Client: The target is an HTH asnC-type domain-containing protein from Rhodobacterales: MVKQQADEPQKQSVALDRLDQSILAALAEDGRISITDLAVRIGLSKSPTQARLRRLEKSGIIMGYRALLDPISLGLDHVAFVEVRLSDTREAALRAFNTAVQQVPEIEQAHMIASHFDYLLKVRTRNMAHYRQFLGDVISGLPHVASTSTYVAMEAVKEVMLPGLE

The starting binder is a nanobody: QVQLVESGGGLVQAGGSLRLSCGASGTISEFNELGWYRQASGKQRELVASITRGGTLKYADSVKGRFTISRDNAKNTVYLQMNSLKPEDTAVYYCKAFLEREYSMHLYWGQGTQVTVSS

Co-folded model of the target and the binder:
Amino acid sequence: MVKQQADEPQKQSVALDRLDQSILAALAEDGRISITDLAVRIGLSKSPTQARLRRLEKSGIIMGYRALLDPISLGLDHVAFVEVRLSDTREAALRAFNTAVQQVPEIEQAHMIASHFDYLLKVRTRNMAHYRQFLGDVISGLPHVASTSTYVAMEAVKEVMLPGLE
Amino acid sequence: QVQLVESGGGLVQAGGSLRLSCGASGTISEFNELGWYRQASGKQRELVASITRGGTLKYADSVKGRFTISRDNAKNTVYLQMNSLKPEDTAVYYCKAFLEREYSMHLYWGQGTQVTVSS
């Protein structure tokens, strides 16, 4: 169906001017910046600054605010990357796997991969013993799993949300 | 990339026997654990029997004395001898292999073979 692609509207991007971009950069650096300080930083008074901020929030470009938590301080410093290959990659099987993954809090990230394996998971646990039990109890029981290959991260060298945001 | 292929399933009457085989494309002597699992319709996959590299055996209570796991490293094959079969043994039987390296772990499943035990 060639027309199927043309009938889906492209998501319209919000047009961002230089002041909008400055607001986003300031918030990416300090999500608790006051409206007063933000206005000073971008060179506007409070009212137009707040109006721009509300628009960026309502548009969905600002998806929300969260605290950044240190996993080491929380005793959650064991990270493993898991390649998963499914025995069945039809749409219903993929949906079943996707749904099951959403319910597993130890799975921090999951990406469908176009390769010789189907998903790459980032899994965070307390330690190797916890992970080994989790692999046997949880990952092996996910729908349609044919094989997994786990690679333990020795060190988190760099983790960023949006690289290059100024 | 290890592949496991099960064979030997089929229809058998209660009290009968079957021998399942699992051929591996990799060298089975390198695996830390090899095993058989089964999944009956509507139930979760459960351990039936396993054998470690060092020869330690485990069996589910429901199959002790009736089933025997073994391996032949020269033929690169794992076996499950199933005797005195019961209707509750009806399931898809899966071969599993687990390999642990210094910094990686690899888990493989076969595609399964159906065992049906008629009363």
């Amino acid at each position: 169906m060639v027309k199927q692609q043309a009938d889906e509207p492209q998501k319209q991007s919000v047009a961002l001017d230089r002041l909008d971009q400055s607001i986003l950069a300031a918030l990416a650096e300090d999500g608790r910046i006051s409206i007063t300080d933000l206005a000073v930083r971008i060179g506007l008074s409070k009212s137009p600054t707040q109006a721009r901020l509300r628009r960026l929030e309502k548009s969905g470009i600002i998806m929300g605010y969260r605290a950044l938590l240190d996993p080491i301080s929380l005793g959650l410093d064991h990270v493993a990357f898991v390649e998963v290959r499914l025995s069945d990659t039809r749409e219903a099987a993929l949906r079943a796997f996707n749904t099951a993954v959403q319910q597993v809090p130890e799975i921090e990230q999951a990406h469908m991969i176009a390769s010789h394996f189907d998903y790459l998971l980032k899994v965070r646990t307390r330690n190797m013993a916890h992970y080994r039990q989790f692999l046997g109890d949880v990952i092996s029981g996910l729908p349609h799993v044919a094989s997994t290959s786990t690679y333990v991260a020795m060190e988190a060298v760099k983790e960023v949300m949006l690289p290059g945001l100024e | 990339q290890v592949q496991l292929v099960e064979s030997g399933g089929g229809l058998v009457q209660a009290g009968g026997s079957l021998r399942l085989s699992c051929g591996a494309s990799g060298t089975i002597s390198e695996f830390n654990e090899l095993g058989w699992y089964r999944q009956a319709s509507g139930k979760q996959r459960e351990l039936v029997a396993s054998i470690t590299r060092g020869g330690t055996l485990k069996y589910a209570d429901s199959v002790k004395g009736r089933f025997t796991i073994s391996r032949d490293n020269a033929k690169n094959t794992v076996y499950l001898q199933m005797n005195s079969l019961k209707p509750e043994d009806t399931a898809v039987y899966y071969c599993k292999a687990f390999l642990e390296r210094e910094y990686s772990m690899h888990l493989y499943w076969g595609q399964g073979t159906q065992v049906t035990v008629s009363s």

Consultant: The structures and effects described here are computed predictions, not measurements, and real binding may differ.

Client: Quick question: does M105D, numbering sequentially along the nanobody, make it bind better?

Consultant: No, it is predicted to bind worse. M105, in the binder's CDR3, nestles against the target's M128, Y131, L135 and T150. Aspartate keeps only the backbone hydrogen bond with T150, and the binder's Y103 and H106 lose contacts too. A short, charged side chain probably suits this largely hydrophobic patch poorly.

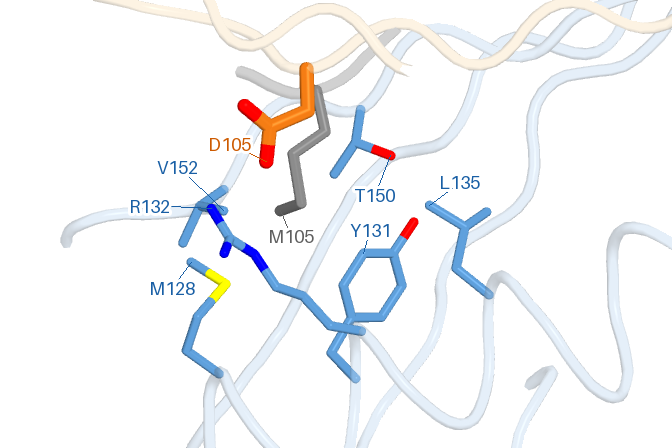
M105D near the target's M128, Y131, L135 and T150, with the old side chain gray, the new one orange and target residues blue. Each close-up shows one of several predicted models, with close polar atoms joined by dashes; the discussion ignores those that don't recur across predictions.

Client: Might you tell me whether L107D makes it a weaker binder?

Consultant: Not weaker, just about equivalent in the prediction. This CDR3 position loses its contact with the target's S140, and the binder's framework residue W109 leaves the target's V145. The backbone hydrogen bond with the target's T148 survives, which may matter more. The starting design remains the current lead.

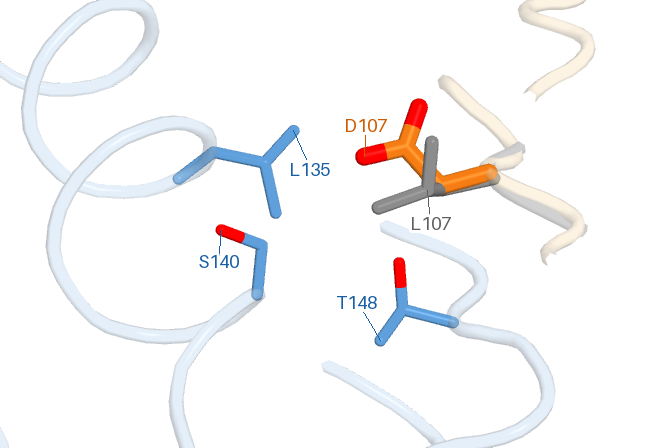
L107D beside the target's L135, S140 and T148.

Client: Would S104T hurt how the binder sticks?

Consultant: No, it should help, according to the model. Both residues rest against the target's Y151, though the binder's H106 now stops touching it. The contacts don't explain the gain, but threonine's branched side chain favors extended backbones and may steady CDR3 along the target's strand. S104T joins the current lead.

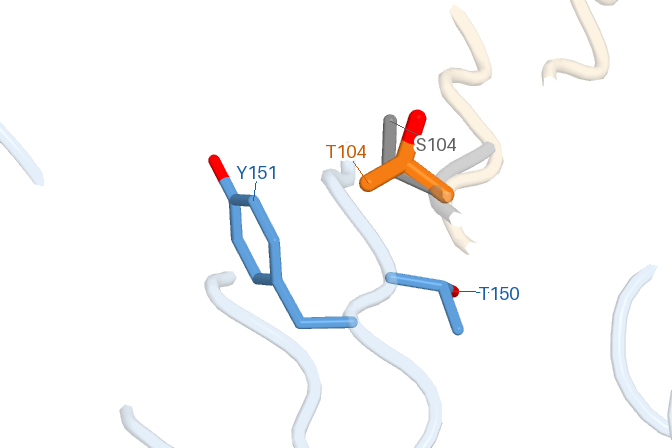
S104T beside the target's T150 and Y151.

Client: Is binding lower or higher after L107H?

Consultant: Much lower, the model predicts. In the current lead, L107 touches the target's L135 and S140. Histidine keeps L135 and the backbone bond to T148 but loses S140. The binder's M105 also leaves L135, and its W109 loses a hydrogen bond to the S140 backbone. The ring may fit awkwardly here.

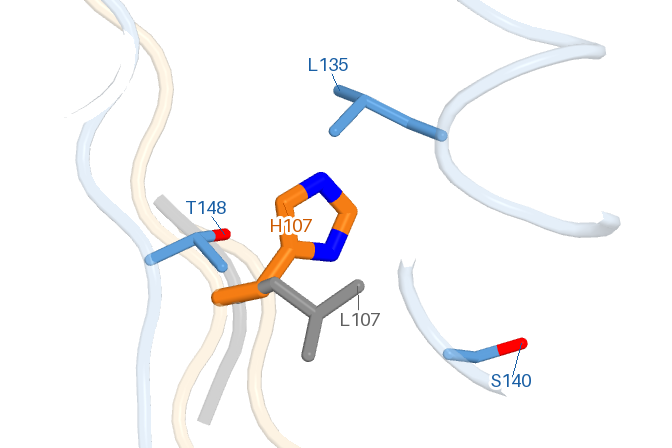
L107H among the target's L135, S140 and T148.

Client: Does F98Y make it bind better?

Consultant: No, predicted binding is worse. The binder's F98, in CDR3, only grazes the target's R132 and L135, and tyrosine does the same. The contacts show no cost for the added hydroxyl, so the cause is unclear.

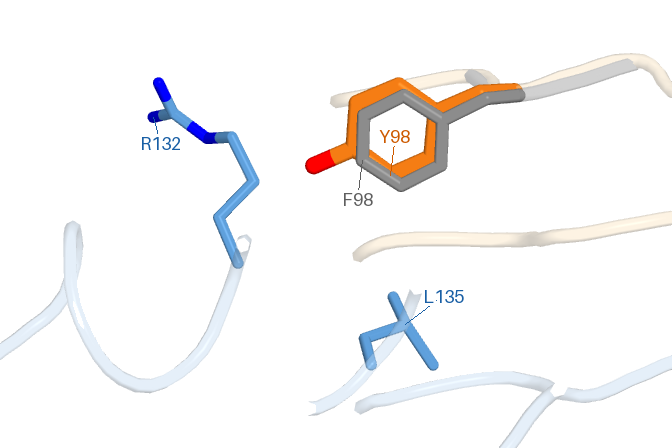
F98Y near the target's R132 and L135.

Client: I was wondering whether F98M weakens the binder.

Consultant: Yes, it is modelled as weaker. Methionine makes no lasting target contact, and the binder's L107 and W109 both lose their hold on the target's S140. Phenylalanine may support the loop's shape in a way neither replacement reproduces.

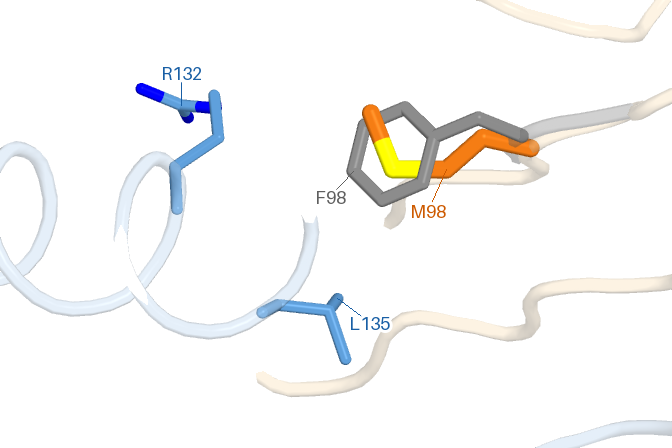
F98M near the target's R132 and L135.

Client: Would L107P hurt?

Consultant: Yes, it's predicted to hurt badly, and the model cannot place this binder reliably. Leucine touches the target's L135 and S140 and pairs backbones with T148. Proline has no amide hydrogen and restricts the backbone, so it plausibly disrupts that pairing.

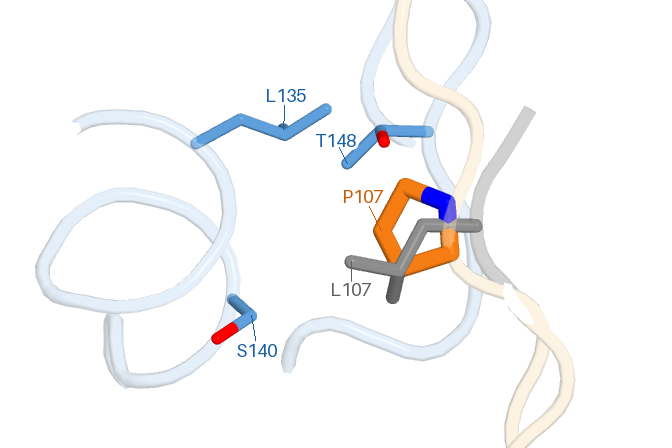
L107P laid onto the earlier design's pose, beside the target's L135, S140 and T148.

Client: Does binding go down or up with Y108W?

Consultant: Up, in the prediction. Tyrosine and tryptophan at this CDR3 position both lie against the target's S147. No new partner appears, but the larger ring may cover that stretch of strand more fully. The current lead now carries S104T/Y108W.

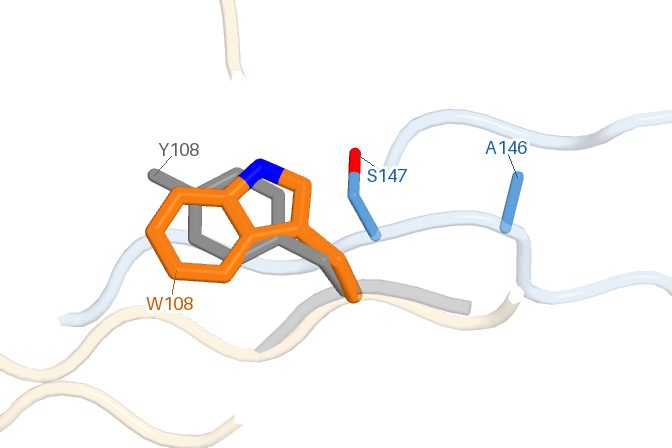
Y108W beside the target's A146 and S147.

Client: Does L107R improve binding?

Consultant: No, it is expected to bind far worse. Arginine keeps the target's L135 and T148 and even adds a hydrogen bond to the L135 backbone. However, both it and the binder's W109 lose their links to the target's S140. Like histidine, it may be too bulky here.

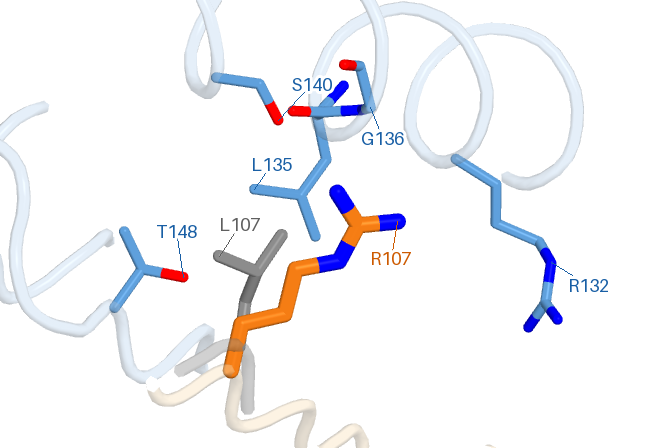
L107R among the target's L135, G136, S140 and T148.

Client: Could you tell me if M105N makes a weaker binder?

Consultant: Yes, weaker by prediction. Asparagine adds a hydrogen bond and contact with the target's T150 but gives up M128, Y131 and L135. The binder's L107 and W109 also lose their links to the target's S140. A new polar bond apparently cannot replace the hydrophobic packing.

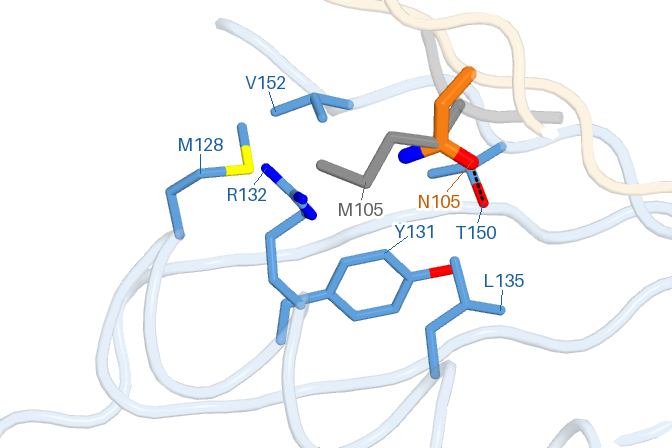
M105N near the target's M128, Y131, L135 and T150.

Client: Would L107V hurt the binder's grip?

Consultant: No, the model suggests no real effect. Valine still touches the target's L135 and pairs with T148. The S140 contact goes, as does the bond from the binder's W109 to that residue, so those losses alone cannot explain histidine and arginine. With aspartate also tolerated, size seems the likelier issue. The current lead keeps leucine.

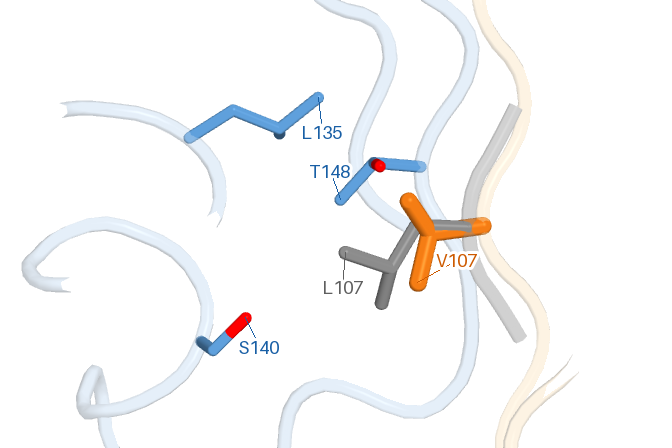
L107V beside the target's L135, S140 and T148.

Client: Is binding lower or higher after Y103L?

Consultant: Neither; it is computed to be essentially the same. Like tyrosine, leucine at this CDR3 position touches the target's V152 and shares a backbone hydrogen bond with it. An added contact with the target's M154 brings no clear benefit, so Y103 stays.

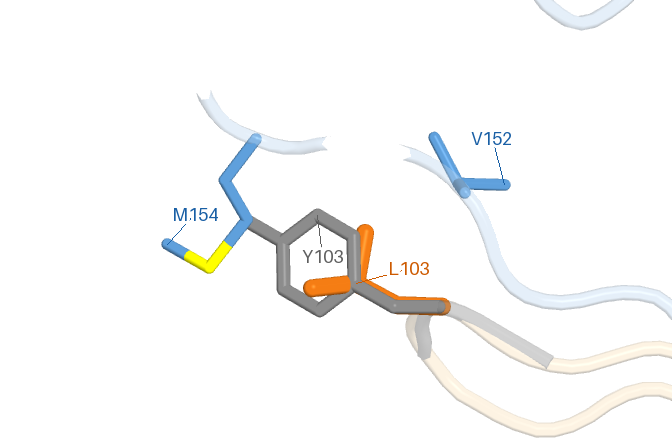
Y103L beside the target's V152 and M154.

Client: Does W108F make it bind better?

Consultant: No, it is predicted to bind worse. Phenylalanine still meets the target's S147. Tryptophan outperforms both smaller aromatics, which suggests that ring area matters even when the partner is unchanged.

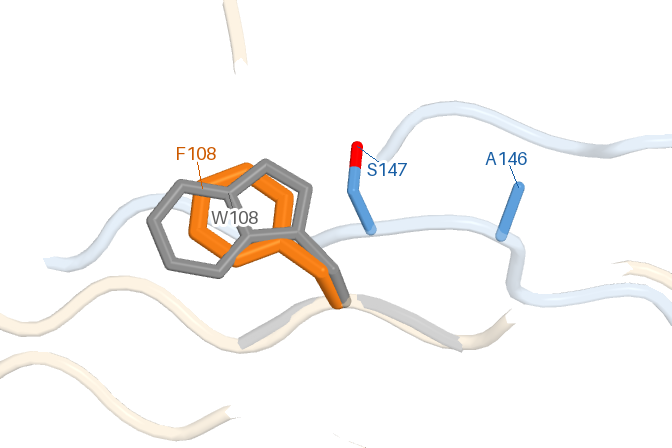
W108F beside the target's A146 and S147.

Client: I was wondering whether M105Q weakens binding.

Consultant: Yes, the model makes it far weaker. Glutamine keeps the backbone bond with the target's T150 and leans on that residue, but loses M128, Y131 and L135. The binder's L107 leaves the target's S140, while its W109 swaps its S140 hydrogen bond for simple contact and loses the target's V145. Glutamine is about methionine's length, so polarity is the likely problem.

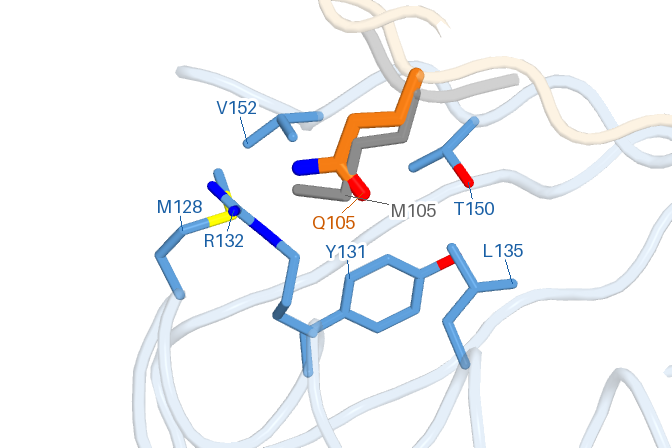
M105Q near the target's M128, Y131, L135 and T150.

Client: Would H106F hurt?

Consultant: No, little effect is predicted. The binder's H106, in CDR3, rests on the target's S149 and hydrogen-bonds to it. Phenylalanine keeps the contact without the bond, and the binder's W109 loses some contact with the target's A146. That hydrogen bond looks dispensable, but with no gain, histidine stays.

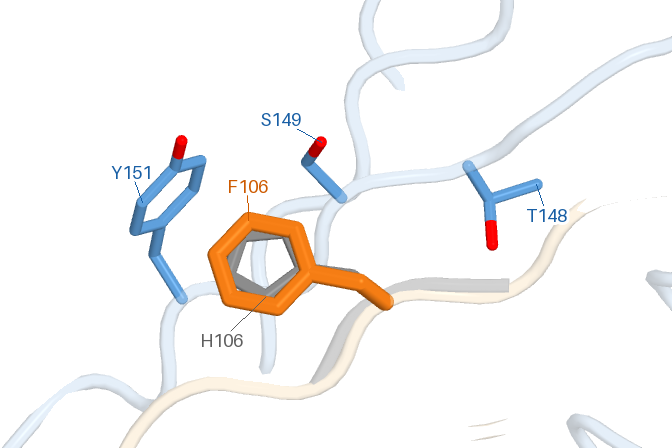
H106F beside the target's T148, S149 and Y151.

Client: Is binding lower or higher with K96P?

Consultant: Far lower, by prediction. The binder's K96, at the base of CDR3, only brushes the target's G136 and S140, and proline keeps no stable contact. The binder's L107 and W109 lose their links to S140, and W109 also leaves the target's V145. Proline may distort the backbone that positions the loop.

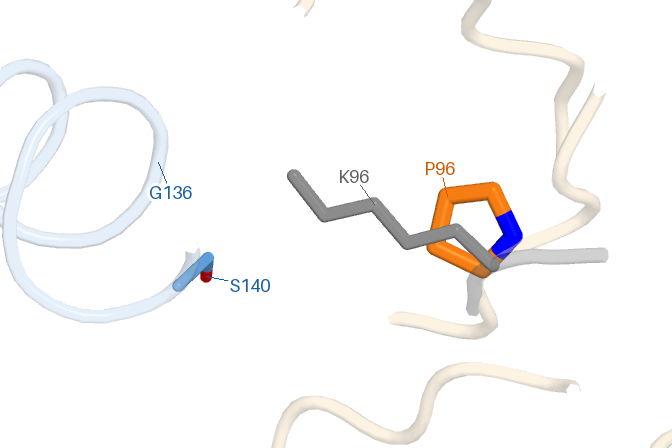
K96P near the target's G136 and S140.

Client: Does H106T help it bind?

Consultant: No, predicted binding is much worse. Threonine touches the target's S149 without the hydrogen bond, while the binder's W109 gains contact with the target's S140. Phenylalanine lacks that bond too and is tolerated, so the missing flat ring is a more plausible cause.

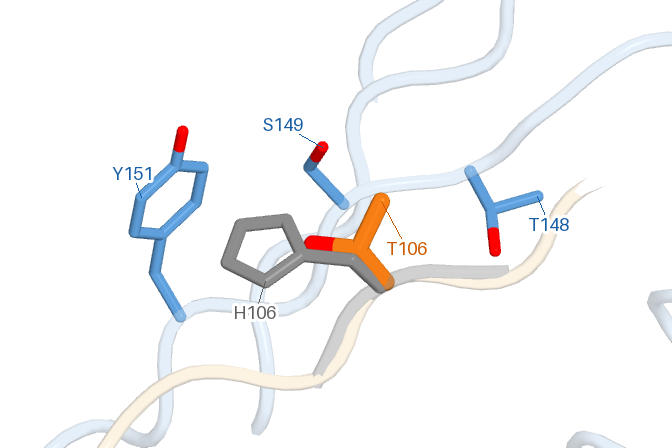
H106T beside the target's T148, S149 and Y151.

Client: Might Y103F make it a weaker binder?

Consultant: Not weaker, just equivalent in the model. Phenylalanine preserves both the contact and the backbone bond with the target's V152. As leucine also serves, neither the hydroxyl nor the ring seems necessary. The current lead is unchanged.

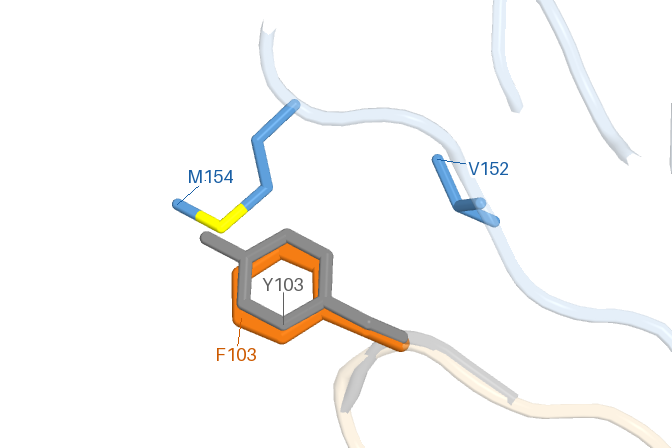
Y103F beside the target's V152 and M154.

Client: Which design is best overall?

Consultant: S104T/Y108W, which is predicted to bind far better than the start, with moderate confidence in the interface. Its sequence is: QVQLVESGGGLVQAGGSLRLSCGASGTISEFNELGWYRQASGKQRELVASITRGGTLKYADSVKGRFTISRDNAKNTVYLQMNSLKPEDTAVYYCKAFLEREYTMHLWWGQGTQVTVSS

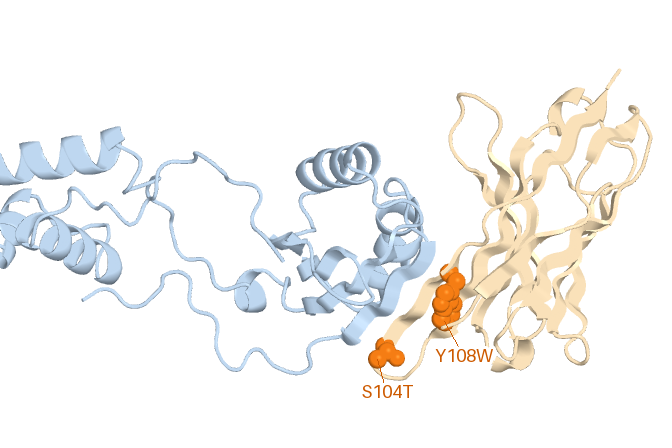
The whole final complex, with the target pale blue, the binder pale orange and the S104T/Y108W side chains as orange spheres.

Client: What does this target want from a binder?

Consultant: The predictions favor an extended binder strand whose positions 103, 105, 107 and 109 pair backbones with the target's V152, T150, T148 and A146. They favor methionine at 105 against the target's M128, Y131 and L135, and a compact side chain such as leucine or valine at 107. Along the target's strand, they prefer threonine at 104 by Y151, a flat ring at 106 by S149, and tryptophan at 108 by S147. Position 103 accepts tyrosine, phenylalanine or leucine, while 98 does best with phenylalanine.

The binder's W109 contacts and the salt bridge from its E100 to the target's R132 are present in the best design, though no substitution tests those residues directly. The predictions argue against polar or charged residues at 105, histidine or arginine at 107, threonine at 106, and proline at 96 or 107.